# Nanobody design against a Pyramidobacter HTH protein

The target was an HTH cro/C1-type domain-containing protein from Pyramidobacter.

Target sequence: MLTVVRFERLRRDVSVKDLAARTGVDAGRYRNFERGDKYRKLNDAELEGVAKCLSIPREMFADAKGAPRMMA

Starting nanobody, numbered sequentially along the chain: EVQLQASGGGFVQPGGSLRLSCAASGALDSSAFVGWFRQAPGKEREFVSAIEWESGGSHYYADSVKGRFTISRDNSKNTVYLQMNSLRAEDTATYYCAWIVLTPSGRYHIYWGQGTQVTVSS

Predicted starting complex, target first:
Amino acid sequence: MLTVVRFERLRRDVSVKDLAARTGVDAGRYRNFERGDKYRKLNDAELEGVAKCLSIPREMFADAKGAPRMMA
Amino acid sequence: EVQLQASGGGFVQPGGSLRLSCAASGALDSSAFVGWFRQAPGKEREFVSAIEWESGGSHYYADSVKGRFTISRDNSKNTVYLQMNSLRAEDTATYYCAWIVLTPSGRYHIYWGQGTQVTVSS
């Protein structure tokens, strides 16, 4: 399955390594989040960092609890 | 509702090439992406590539196919193509084309087409 955040990262041609470097989010934590595994969440600071990096609102790719939204 | 029909699959040796086509049976709006997903037996369906339908035609690839696959479009034929080069056994899958829509609420929705089988084996 494809998460919204993974699609938005891919269409911007941003690698996980570059995203982690630009946001300070741990690369492993980010990979787990973008995979969309059940119970994978990012905290508010991490979500805001990703949102800024990808220039999208955090509510587009994460729910209120910080879990990743799926592409339908 | 737009219907998508994928074709062009087949059997090919490793290192070979195939070209897939995805024909749409209706109008695609400017907010749509058309893309390709694939599913190998026993695995989850995975993203392969997508292209913006009407804007600048920006296109995107999964890391596993970048440099080997090329997506393109022909709006006059309502068709999207996937050129697959340097094929490997792990590319064996059913390939589905899909219409990816961003709704006004900021949510993505995917409309699936029928699949076409690609088998890479010696």

All structures and outcomes were computed rather than measured, with each mutation judged by comparing predicted interfaces.

## Round 1

Arg107→Phe, in the binder's CDR3, ranked level with the starting design, which remained the current lead. Arginine had lain against the target's loop residue Arg69, placing two positive charges together. Phenylalanine kept the contact without the charge, so that repulsion apparently cost little.

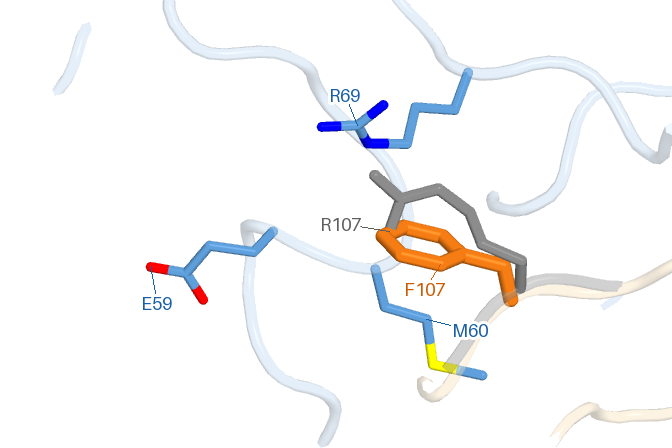
Arg107→Phe near target Glu59, Met60 and Arg69, with the old side chain gray, the new one orange and target residues blue. Dashes in these pictures mark polar contacts in a single prediction; some don't hold up in repeat predictions, and the text doesn't count them.

## Round 2

Gly106→Ser and Tyr108→Arg, both in CDR3, scored far below the current lead and were dropped. Gly106 had only grazed the target's Met60, but Tyr108 had nestled against target Val4, Phe7, Glu8, Met60 and Met71 and hydrogen-bonded to Glu8. The variant could not be placed reliably. Putting a charge into that largely nonpolar patch was a plausible cause, though the serine may have contributed.

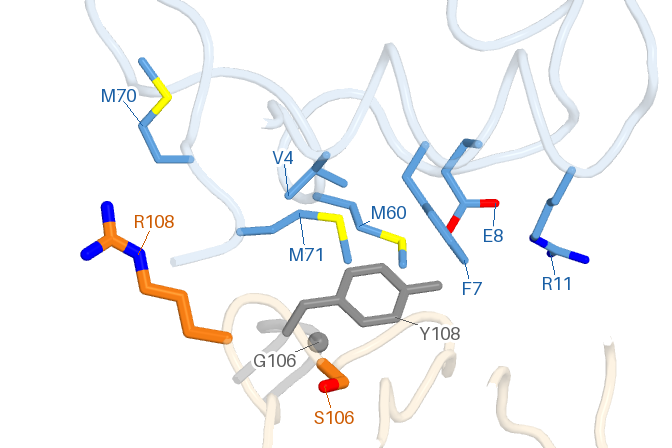
Tyr108→Arg and Gly106→Ser, with target residues including Phe7, Glu8 and Met60.

## Round 3

Gly106→Leu ranked higher, and this design became the current lead. Where glycine had offered no side chain, leucine reached the target's Pro57, in a loop, and Met60, in a helix. Covering these nonpolar residues with a hydrophobic group probably explained the gain.

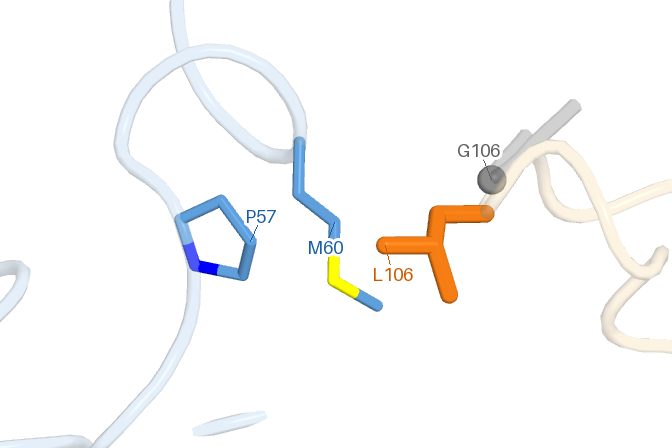
Gly106→Leu beside target Pro57 and Met60.

## Round 4

Tyr108→Phe with His109→Lys, also in CDR3, ranked lower and was not kept. Phenylalanine preserved the ring's contacts but lacked the hydroxyl for bonding to the target's Glu8. Lysine lost histidine's faint touch on target Met71, and a backbone hydrogen bond between binder Arg45 and target Met1 disappeared. The missing hydroxyl was a likely factor, but the two mutations could not be separated.

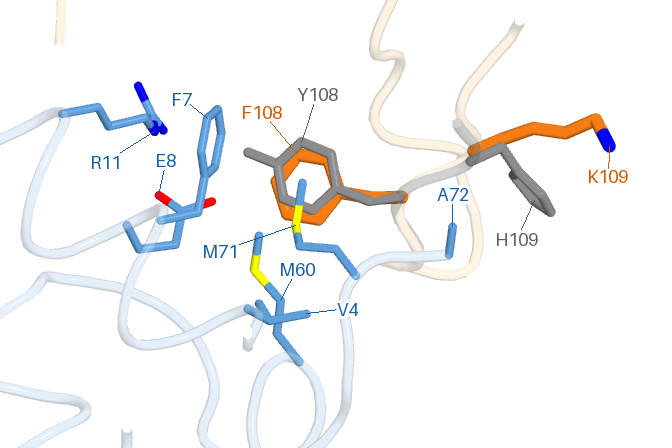
Tyr108→Phe and His109→Lys, with target residues including Phe7, Glu8 and Met71.

## Round 5

Phe33→Glu in CDR1, combined with Leu106→Gly, scored far below the current lead and was discarded. Phe33 had rested against the target's helical Phe7 and Arg11, whereas glutamate formed a salt bridge with Arg11 alone. Binder Ile100 picked up contact with Phe7, but the Arg45 backbone bond was lost, and glycine gave up what leucine had gained in round 3. The new charge pair evidently could not offset the combined losses.

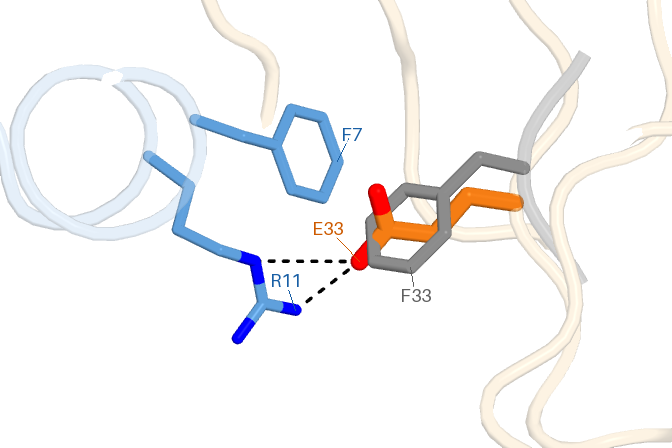
Phe33→Glu beside target Phe7 and Arg11.

## Round 6

With Tyr108→Leu, the design ranked far lower, and the tyrosine stayed. No dependable binding arrangement was predicted. Leucine is hydrophobic but has neither a broad ring to spread across the target's Val4, Phe7, Met60 and Met71 nor a hydroxyl for Glu8. Nonpolar character alone seemed insufficient here.

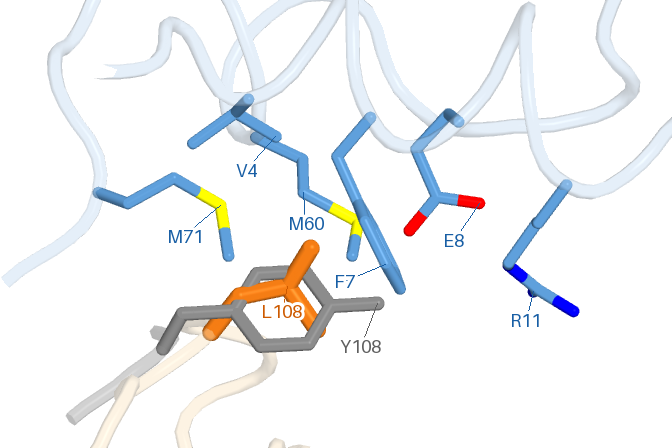
Tyr108→Leu, with target residues including Val4, Phe7, Glu8 and Met60.

## Round 7

The CDR3 pair Ile100→Leu and Leu106→Tyr scored below the current lead and was set aside. Leu100 exchanged a marginal contact with target Met71 for one with Phe7, while Tyr106 still met target Pro57 and Met60. These contacts did not explain the decline, and either mutation could have caused it.

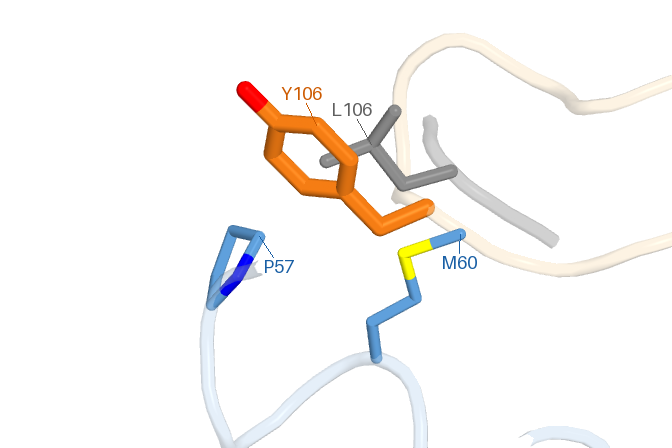
Leu106→Tyr beside target Pro57 and Met60.

## Round 8

Phe33→Trp, together with Glu54→Arg in CDR2, ranked higher, and both were carried forward. Tryptophan lay against the target's Phe7 and Arg11, as phenylalanine had, while neither residue at binder position 54 engaged the target consistently. The larger indole ring may have covered more surface, and it suits an arginine neighbor. Still, neither mutation was tested alone, so the credit belonged to the pair.

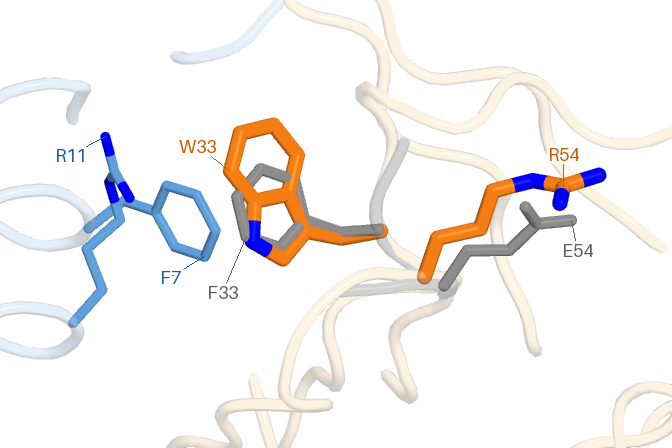
Phe33→Trp and Glu54→Arg, with target Phe7 and Arg11.

## Round 9

Leu106→Val ranked lower, leaving leucine in place. Valine kept the contact with the target's Met60 but lost Pro57. One carbon shorter, it probably lacked the reach to span both.

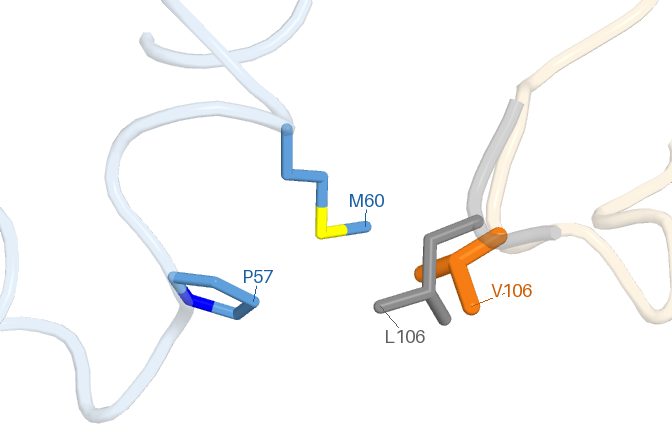
Leu106→Val beside target Pro57 and Met60.

## Round 10

Tyr108→His and Ile110→Val, both in CDR3, scored far below the current lead, and neither was retained. Tyr108 had occupied its patch around target Phe7 and Glu8, and Ile110 had leaned on the target's loop residues Met71 and Ala72. The variant's placement was too uncertain to assign new contacts. Both side chains shrank and histidine added polarity, so either change may have loosened the fit.

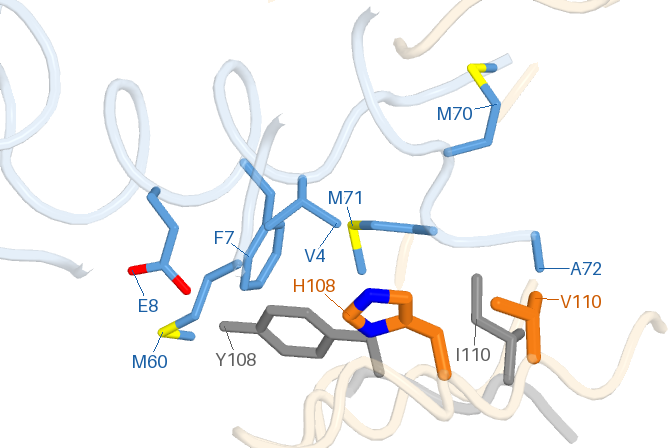
Tyr108→His and Ile110→Val, with target residues including Phe7, Glu8, Met71 and Ala72.

## Round 11

Arg107→Gln with His109→Met scored about even with the current lead, which was unchanged. Glutamine removed the positive charge near target Arg69, and methionine lost histidine's light contact with target Ala72. Neither new residue held on to the target, suggesting that both positions were peripheral.

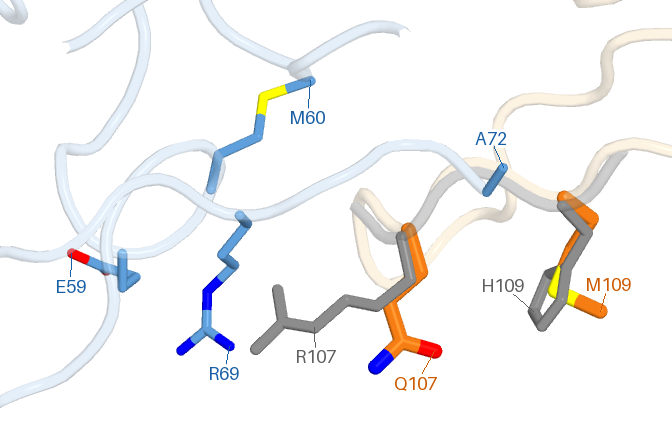
Arg107→Gln and His109→Met, with target Glu59, Met60, Arg69 and Ala72.

## Round 12

Leu106→Gln ranked far lower and was rejected. Leucine had covered the target's Pro57 and Met60, but with glutamine the prediction offered no trustworthy complex. A polar amide is costly to bury without hydrogen-bond partners, which those nonpolar side chains were unlikely to provide.

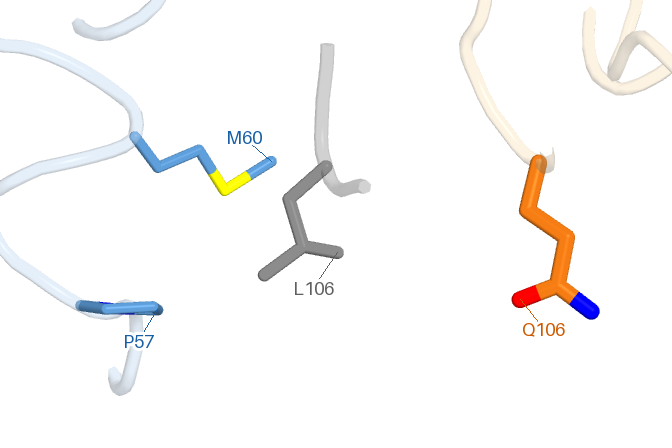
Leu106→Gln, with the variant overlaid on the earlier design's pose, beside target Pro57 and Met60.

## Round 13

Arg107→Thr left the ranking essentially unchanged and was not adopted. Threonine removed the like-charge pairing with target Arg69 and formed no lasting contact of its own. Aromatic, charged and small polar residues had now fared alike here, so a visible charge mismatch need not be worth fixing.

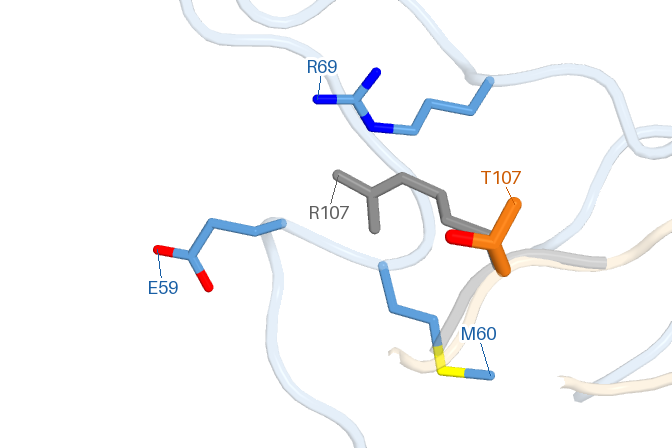
Arg107→Thr near target Glu59, Met60 and Arg69.

## Round 14

Ile110→Gly scored far below the current lead, so isoleucine remained. Removing the side chain erased the contacts with the target's Met71 and Ala72. That hydrophobic contact probably mattered, although glycine's flexibility might also have unsettled CDR3.

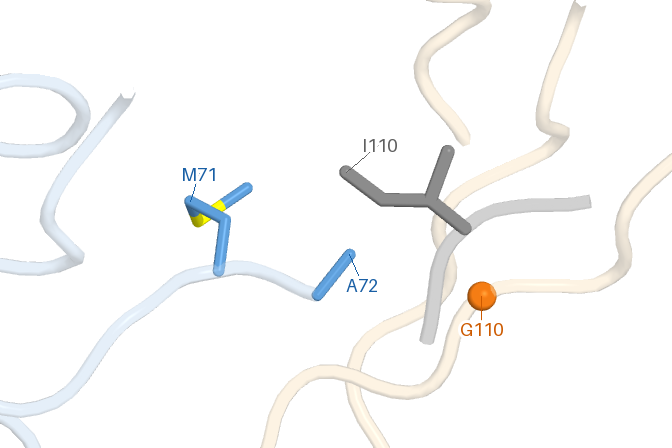
Ile110→Gly beside target Met71 and Ala72.

## Round 15

Ile110→Leu scored above the current lead and replaced it. Leucine retained the contact with target Met71 but not Ala72, so the contacts alone did not account for the gain. The two side chains are isomers, and branching farther from the backbone may have allowed a better fit against the methionine.

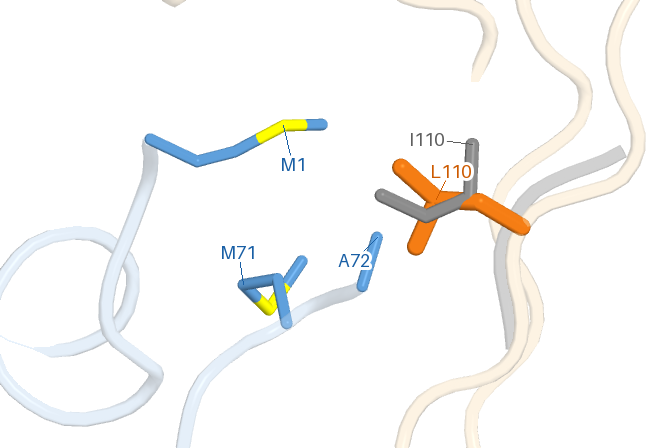
Ile110→Leu near target Met1, Met71 and Ala72.

## Round 16

Trp33→Tyr ranked lower, and tryptophan was kept. Tyrosine still touched the target's Phe7, but it hydrogen-bonded to Arg11 instead of lying against it. The binder's framework Tyr60 also lost contact with Phe7. Broad ring contact seemed more useful here than a polar bond to the arginine, consistent with round 5.

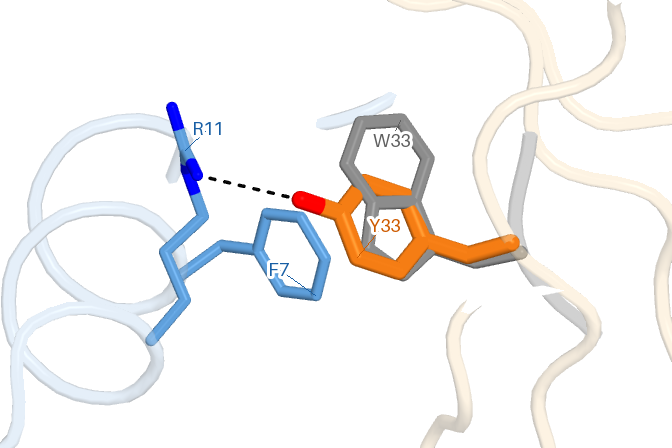
Trp33→Tyr beside target Phe7 and Arg11.

## Round 17

Tyr108→Phe, this time alone, scored far below the current lead and was dropped. The nanobody docked differently, with the ring leaving its patch around target Phe7 and Glu8 for target Ser55, Ile56 and Pro57. Only a hydroxyl had been removed, suggesting that its bond to Glu8 helped anchor the interface. In round 4, on a different background, phenylalanine had stayed in place, so the relocation was not inevitable.

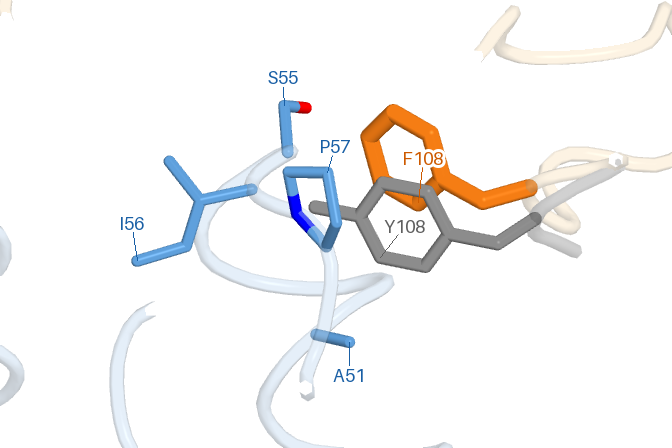
Tyr108→Phe, with the old binder overlaid on the new pose, near target Ala51, Ser55, Ile56 and Pro57.

## Round 18

Leu106→Pro ranked far lower and was not carried forward. The binder shifted, and contact with target Pro57 and Met60 gave way to a backbone hydrogen bond with target Ser55. Binder Tyr60 also came away from target Phe7 and Leu10. Proline's short reach and constrained backbone may both have disturbed CDR3.

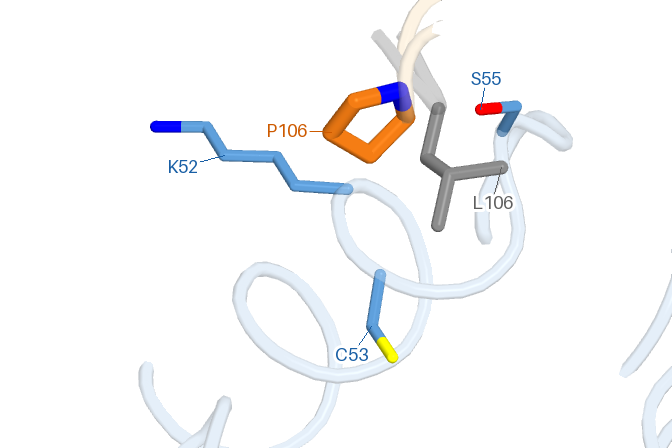
Leu106→Pro, with the old binder overlaid on the new pose, near target Lys52, Cys53 and Ser55.

## The final design

The best design came from round 15 and carried Phe33→Trp, Glu54→Arg, Gly106→Leu and Ile110→Leu. It ranked far higher than the starting nanobody, and its interface was predicted with confidence.

Final sequence: EVQLQASGGGFVQPGGSLRLSCAASGALDSSAWVGWFRQAPGKEREFVSAIEWRSGGSHYYADSVKGRFTISRDNSKNTVYLQMNSLRAEDTATYYCAWIVLTPSLRYHLYWGQGTQVTVSS

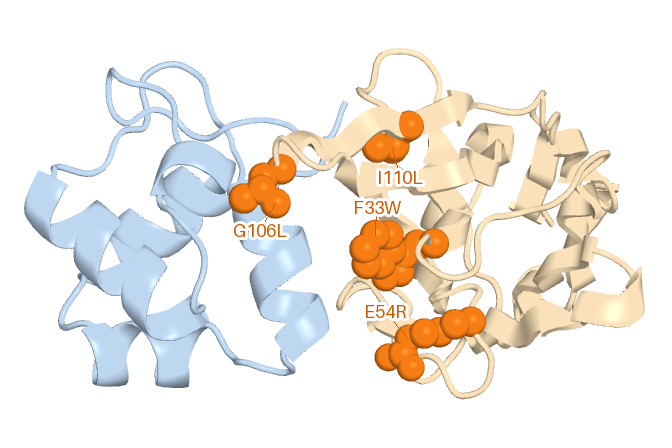
The final complex, with the target pale blue, the binder pale orange and side chains that differ from the start as orange spheres.

## What this target wants from a binder

The predictions favored a largely hydrophobic interface anchored by binder Tyr108, with its ring against target Val4, Phe7, Met60 and Met71 and its hydroxyl bonded to Glu8. Every variant that replaced it ranked lower.

Leucine was preferred at binder position 106, spanning target Pro57 and Met60, and at 110, against target Met71. Position 33 favored a large aromatic ring over target Phe7 and Arg11. Tryptophan outranked tyrosine directly, though its advantage over phenylalanine was seen only alongside Arg54.

The binder's framework residues Phe37, Phe47 and Tyr60 together covered target Leu2, Phe7, Leu10 and Arg11, and binder Leu102 touched target Met60, but none was varied. Binder position 107 tolerated every replacement tried.

The predictions argued against removing the ring or hydroxyl at 108, placing short or polar residues or proline at 106, stripping the side chain from 110, and trading ring contact at 33 for a polar bond to the target's Arg11.